Editing a nanobody against a bacterial four-helix bundle protein

The target, a bacterial four-helix bundle protein: MTENFQHKELAQGRWFSFDLMEQLGNIGSEVNRAINWKNKSDKQRSTNAFHRALELIYLTVEDKKNRKRLHEILLMREALCDFFVGQNQFKSTDQSWQKYFLQFGYAARRNRL

The starting nanobody: QVQLVESGGGSAQPGGSLRLSCAVSGSPFIPHALGWFRQAPGKQRELVARIIAFGGETNYADSVKGRFTISRDNGWNTVYLQSNSLKPEDSAVYYCNVVVFRFDSGEFYNYWGQGTQVTVSS

Predicted starting complex, target first:
């Protein structure tokens, strides 16, 4: 069901040309947007950014090159949902999510040397 | 809490093989890296092999490249070290290690097993 899929062009191919570190970096950007709007008390824009992050995670799970990494990708999704729409059983914070996603930006830059 | 239990150690002849296993258990966690370290008597603990969770990249000590292979199952319940072409200098206590990112602190934590002895006869 892609009729309301905000990343329709990505779903059709471009996303699958990215390696996993780039995919996780883009997911992190949407998570940071969701956090920023939440802190500005803009629930609509925060929710929209969170849903875009979930859409990118869905595409990342569908990417065949990530088949051996699905468990950690799905655990990250579980923790993210727990934070934004759950009981926060992981006790996540805005800062811990920002720190979490920093590792993928650094790793992507290192691998491109 | 994360618990690591090594197994598969023992004695081998030079040129032989051993497969070490590390059972990983505890509360759900998002792994960052898993690896094997070793320590011989009178020496410092050294990295043998490591696998990065999301990147899948592996790193090996120069002394084991081409002879040892690290792997894991998709659920991160078990990490393996296939140790081929064993030499007397591979004799050591082998330790499993997991690096975990914790969302409550925003920090990386190391967890260690108790070790398993590998002895290669001279």
């Amino acid at each position: 069901m892609t009729e309301n899929f905000q990343h329709k062009e990505l779903a059709q191919g471009r996303w699958f040309s990215f390696d996993l570190m780039e995919q996780l970096g883009n997911i992190g950007s949407e998570v940071n947007r969701a956090i920023n709007w939440k802190n500005k008390s803009d629930k609509q824009r925060s929710t929209n950014a969170f849903h875009r992050a979930l859409e990118l995670i869905y595409l990342t799970v569908e990417d065949k090159k990530n088949r051996k990494r699905l468990h950690e990708i799905l655990l990250m999704r579980e923790a993210l949902c727990d934070f934004f729409v759950g009981q926060n059983q992981f006790k996540s914070t805005d800062q811990s999510w920002q720190k979490y996603f920093l590792q993928f930006g650094y790793a992507a830059r290192r691998n491109r040397l | 809490q994360v618990q690591l239990v090594e197994s598969g150690g023992g004695s081998a002849q030079p040129g032989g093989s051993l497969r070490l296993s590390c059972a990983v258990s505890g509360s759900p966690f998002i792994p960052h890296a898993l690896g094997w370290f070793r320590q011989a008597p009178g020496k410092q603990r050294e990295l043998v092999a490591r696998i990065i969770a999301f990147g899948g990249e592996t790193n090996y000590a120069d002394s084991v490249k081409g002879r040892f292979t690290i792997s894991r199952d998709n659920g991160w319940n078990t990490v393996y070290l296939q140790s081929n072409s064993l030499k007397p200098e591979d004799s050591a206590v082998y330790y499993c290690n997991v690096v975990v990112f914790r969302f409550d602190s925003g920090e990386f934590y190391n967890y260690w097993g108790q070790g398993t002895q590998v002895t290669v006869s001279s």

The site is a largely helical surface. Target residues Leu20, Leu24, Ile73 and Phe104 form one hydrophobic patch, and Leu75, Met76, Ala79, Trp97 and Tyr100 another. Around them lie Arg69, Glu72, Lys99, Gln103 and a loop running from Gln89 to Thr93. Both chains are numbered sequentially, without an antibody numbering scheme. All structures and effects described here are modelled: they are plausible, but no experiment has verified them.

Trial 1. Binder Phe103, in CDR3, packs against target Ala79, Ser92, Ser96, Trp97 and Tyr100, with a backbone hydrogen bond to Ser96. What does F103Y do?

Prediction: The edit is predicted to be severely damaging, and no reliable binding pose emerges. The pocket probably has neither room nor a partner for the added hydroxyl. The starting design remains the running best.

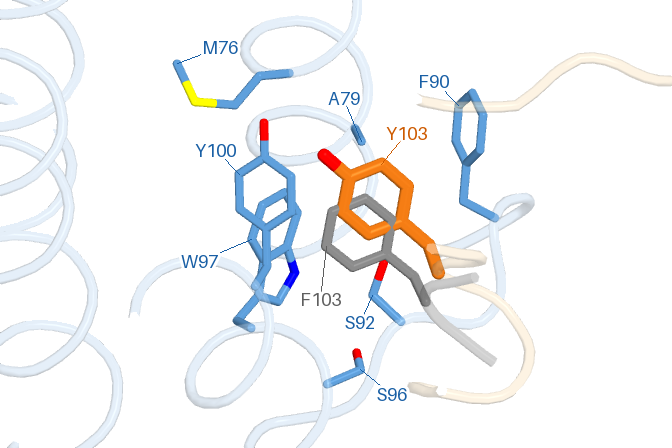
F103Y near target Ala79, Ser96, Trp97 and Tyr100, with the old side chain gray, the new one orange and target residues blue. Dashes in these pictures mark polar contacts in a single prediction; the description keeps to bonds found in a majority of the models.

Trial 2. Binder Gly106, in CDR3, only grazes target Ser96 and Lys99. How does G106Y fare?

Prediction: Severe damage is predicted, again without a credible pose. A large ring may crowd the target helix, or the loop may need glycine's flexibility. The edit is dropped.

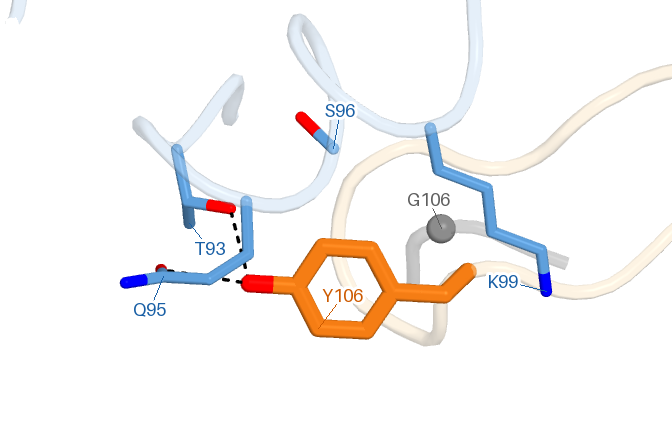
G106Y near target Thr93, Gln95, Ser96 and Lys99.

Trial 3. Binder Phe103 sits among target Ala79, Trp97 and Tyr100. What follows from F103V?

Prediction: This edit is predicted to be severely damaging and is discarded. The binder cannot be placed with confidence. Valine is hydrophobic, but probably too short to fill the space the ring occupies.

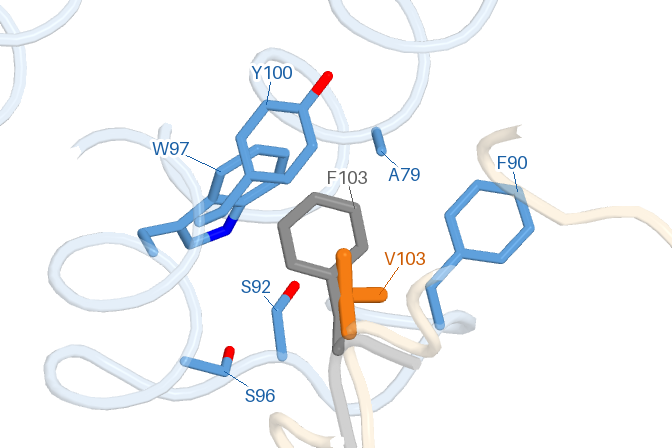
F103V near target Ala79, Phe90, Trp97 and Tyr100.

Trial 4. Binder Gly56, in CDR2, brushes target Arg69. What is the effect of G56I?

Prediction: It is predicted to be tolerated, leaving the running best unchanged. Isoleucine packs against Arg69, but this contact with a flexible side chain seems to add little.

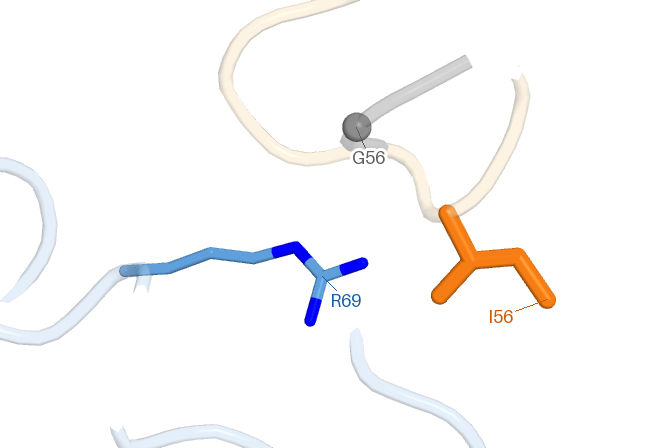
G56I beside target Arg69.

Trial 5. Binder Gly106 lies lightly against target Ser96 and Lys99. What happens with G106N?

Prediction: The edit is predicted to be damaging and is not kept. Asparagine packs on both residues and makes a backbone hydrogen bond to Lys99, but binder Phe103 loses contact with target Ala79. As with tyrosine, a side chain here may disturb how CDR3 sits.

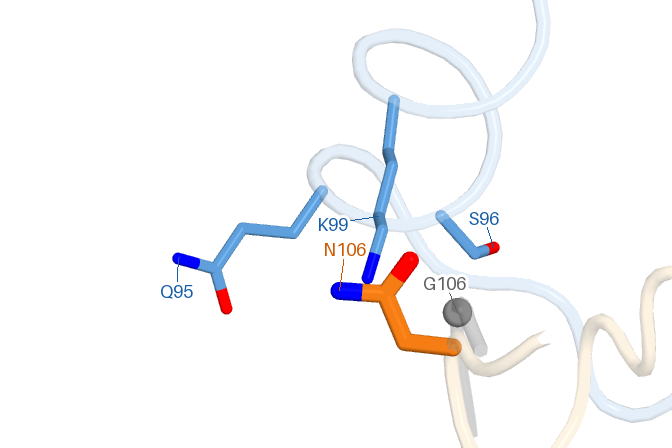
G106N near target Gln95, Ser96 and Lys99.

Trial 6. Binder Asp104, in CDR3, packs against target Lys91. How does D104L compare?

Prediction: Leucine is predicted to be damaging, so aspartate stays. The binder adopts a different pose, with Leu104 against target Leu75 and Phe90. Swapping an acid near lysine for a hydrophobic group may favor this alternative placement.

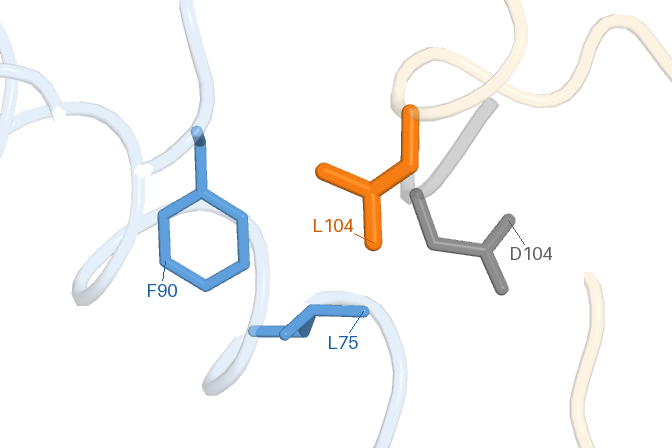
D104L near target Leu75 and Phe90, with the old binder laid onto the new pose.

Trial 7. Binder Ala53, in CDR2, makes only slight contact with target Arg69 and Glu72. What does A53V do?

Prediction: It is predicted to be advantageous and becomes the running best. Val53 and binder Pro31 now pack on target Glu72. Binder Trp76 loses its hydrogen bond and packing there, and binder Ile30 loses contact with target Tyr100. A closer fit around Glu72 plausibly outweighs these losses.

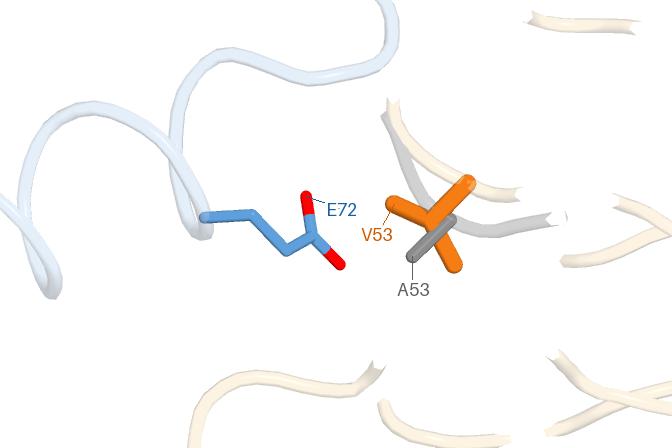
A53V beside target Glu72.

Trial 8. Binder Pro28, in CDR1, just reaches target Phe90. With Val53 in place, what comes of P28R?

Prediction: The edit is predicted to be advantageous and joins A53V in the running best. Arginine packs on target Gln89 and Phe90 and hydrogen bonds to Gln89's side chain and backbone. Elsewhere, binder Ile30 regains target Tyr100, binder Phe54 packs on target Arg69, and binder Glu57 forms a salt bridge with target Arg110. The longer side chain probably helps by engaging a loop that proline hardly reaches.

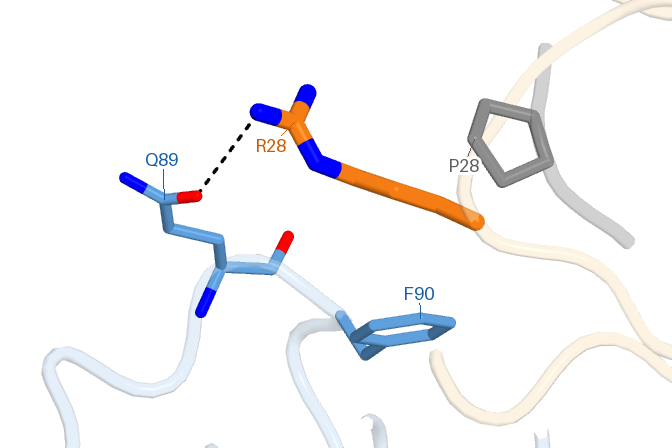
P28R beside target Gln89 and Phe90.

Trial 9. Binder Phe54, in CDR2, packs on target Leu20, Leu24, Arg69, Glu72, Ile73 and Phe104, with a backbone hydrogen bond to Arg69. What about F54L?

Prediction: Leucine is predicted to be tolerated, but is not adopted. It keeps the hydrogen bond and most of the packing, losing that on Arg69 and Ile73. Binder Glu57's salt bridge also disappears. This patch appears to need hydrophobic bulk more than aromaticity.

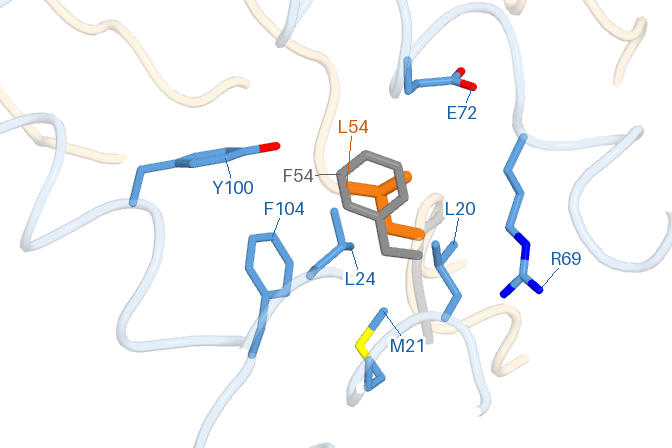
F54L near target Leu20, Leu24, Arg69, Glu72 and Phe104.

Trial 10. Binder Ile30, in CDR1, rests on target Leu75, Met76 and Tyr100. How does I30R fare?

Prediction: The edit is predicted to be severely damaging and is rejected. No dependable pose is found, probably because a long, charged side chain suits this hydrophobic surface poorly.

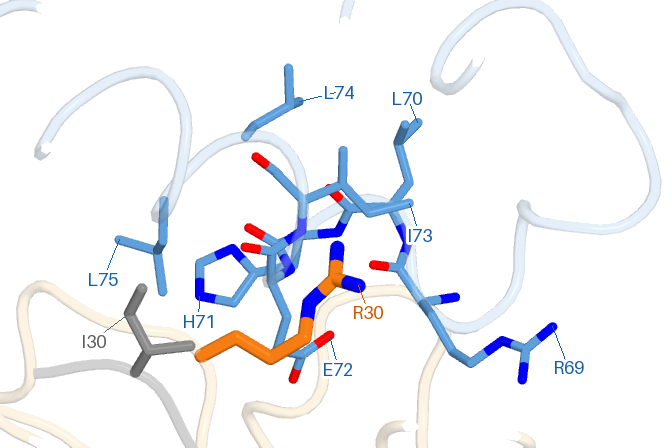
I30R near target His71, Glu72 and Leu75, with the variant laid onto the earlier design's pose.

Trial 11. Binder Asp104 lies against target Lys91. What is the effect of D104E?

Prediction: Glutamate is predicted to be tolerated, and the running best stands. It still packs on Lys91, though binder Glu57's salt bridge is lost. Together with the leucine result, this suggests a preference for an acidic or at least polar residue.

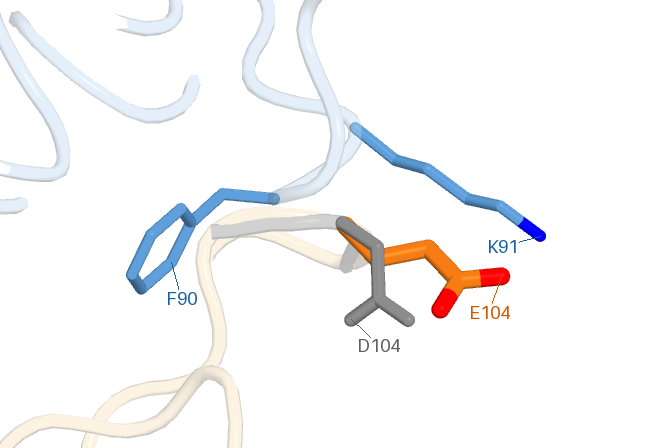
D104E near target Phe90 and Lys91.

Trial 12. Binder Gly56 has only a glancing contact with target Arg69. What happens with G56W?

Prediction: The edit is predicted to be tolerated, with no gain to carry forward. Tryptophan packs on target Lys65, and binder Ile30 gains contact with target Glu72. Room for so large a ring suggests an open position at the rim.

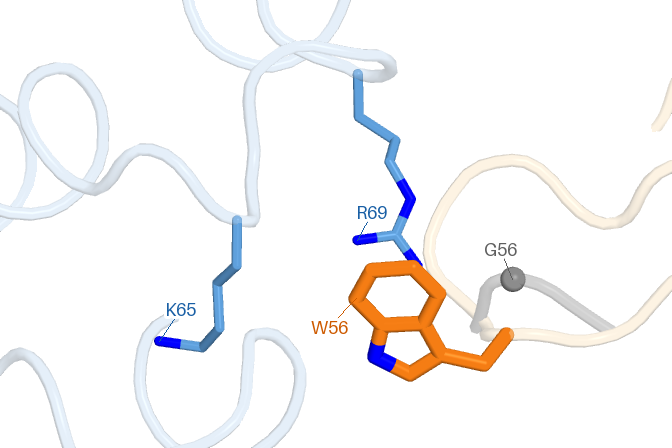
G56W near target Lys65 and Arg69.

Trial 13. Binder Phe29, in CDR1, skims target Leu75 and Phe90. What does F29Y do?

Prediction: It is predicted to be tolerated and is left out. Tyrosine touches the same residues just as lightly, while binder Ile30 loses target Tyr100 and binder Glu57 loses its salt bridge. Unlike at binder position 103, the hydroxyl probably has space here.

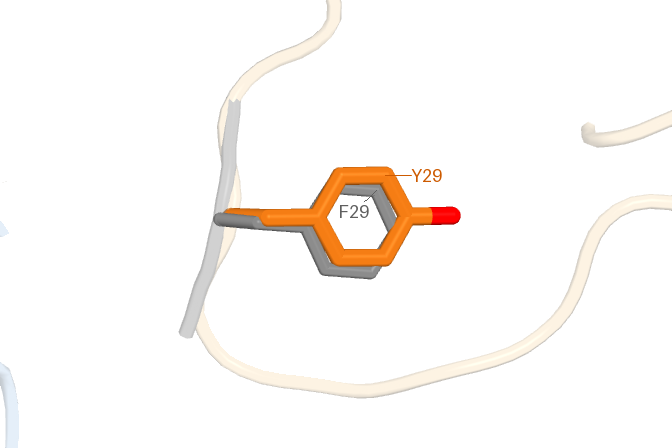
F29Y, with no target residue close enough to be drawn.

Trial 14. Binder Gly56 sits at the edge of target Arg69. How does G56N compare?

Prediction: Asparagine is predicted to be tolerated, so glycine remains. It packs on Arg69, and binder Ile30 picks up target Glu72. Aliphatic, aromatic and polar replacements all fare alike, suggesting that this position contributes little.

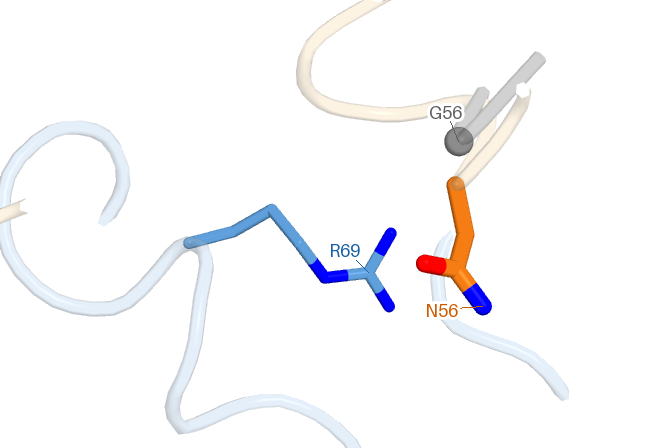
G56N beside target Arg69.

Trial 15. Binder Arg28 hydrogen bonds to target Gln89 and packs on Gln89 and Phe90. What follows from R28F?

Prediction: The edit is predicted to be advantageous, giving a new running best with Phe28 and Val53. The ring packs on the same residues, while the hydrogen bonds and binder Glu57's salt bridge vanish. Covering this loop likely matters more than hydrogen bonding to it, and a rigid ring may do so at less cost than a flexible, charged chain.

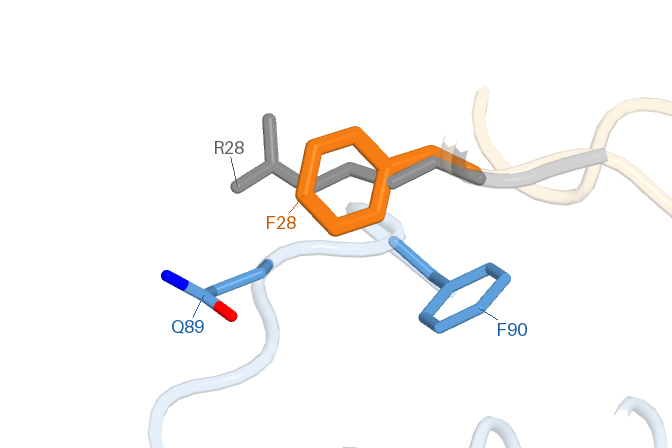
R28F beside target Gln89 and Phe90.

Trial 16. Binder Phe103 now packs on target Phe90 as well as Ala79, Ser92, Ser96, Trp97 and Tyr100. What does F103V do in this background?

Prediction: It is again predicted to be severely damaging and is not kept. This time a pose is modelled, in which valine retains Phe90, Ser92, Trp97 and the backbone hydrogen bond, but no longer packs on Ala79, Ser96 or Tyr100. Binder Ile30 also loses target Leu75. An underfilled pocket is the likely cause.

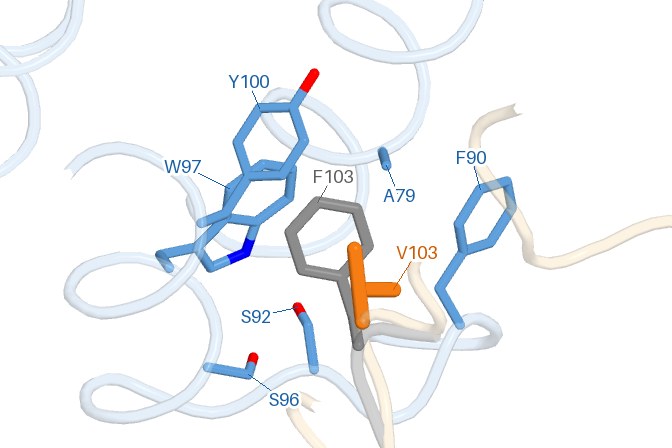
F103V near target Ala79, Phe90, Ser92, Ser96, Trp97 and Tyr100.

The best design overall comes from trial 15 and differs from the start by P28F and A53V. It is predicted to be far better than the starting nanobody, with a confidently modelled interface.

Its sequence: QVQLVESGGGSAQPGGSLRLSCAVSGSFFIPHALGWFRQAPGKQRELVARIIVFGGETNYADSVKGRFTISRDNGWNTVYLQSNSLKPEDSAVYYCNVVVFRFDSGEFYNYWGQGTQVTVSS

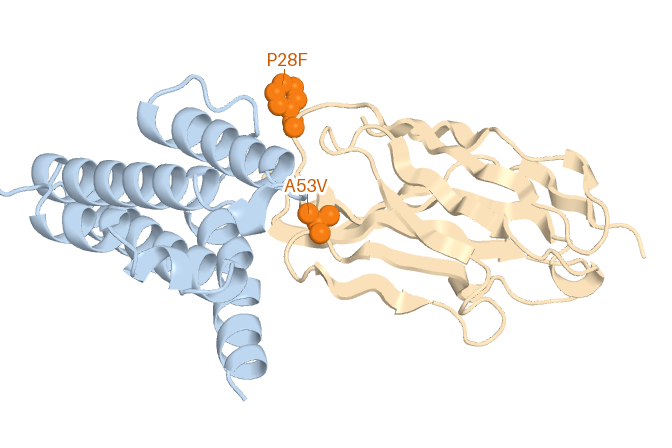
The final complex, with the target pale blue, the binder pale orange and the side chains that differ from the start as orange spheres.

For this target, the predictions favor well-fitted hydrophobic side chains. Binder position 103 wants phenylalanine in the pocket beside target Trp97 and Tyr100, and position 30 a nonpolar residue such as isoleucine on Leu75 and Met76. At binder position 54, phenylalanine or leucine covers the patch around target Leu20, Leu24 and Phe104. Phenylalanine is favored at binder position 28, against target Gln89 and Phe90, and valine at 53, against Glu72.

Around this core, the predictions favor glycine at binder position 106 and an acid at 104. Binder His32, Arg72 and Glu107 make polar contacts with target Gln103, Glu72 and Lys99 respectively, though no trial tests their worth. Binder position 56 accepts varied side chains, and 29 either phenylalanine or tyrosine, without predicted gain. The changes to avoid are shrinking Phe103 or adding a hydroxyl to it, placing arginine at 30, giving 106 a side chain, and putting leucine at 104.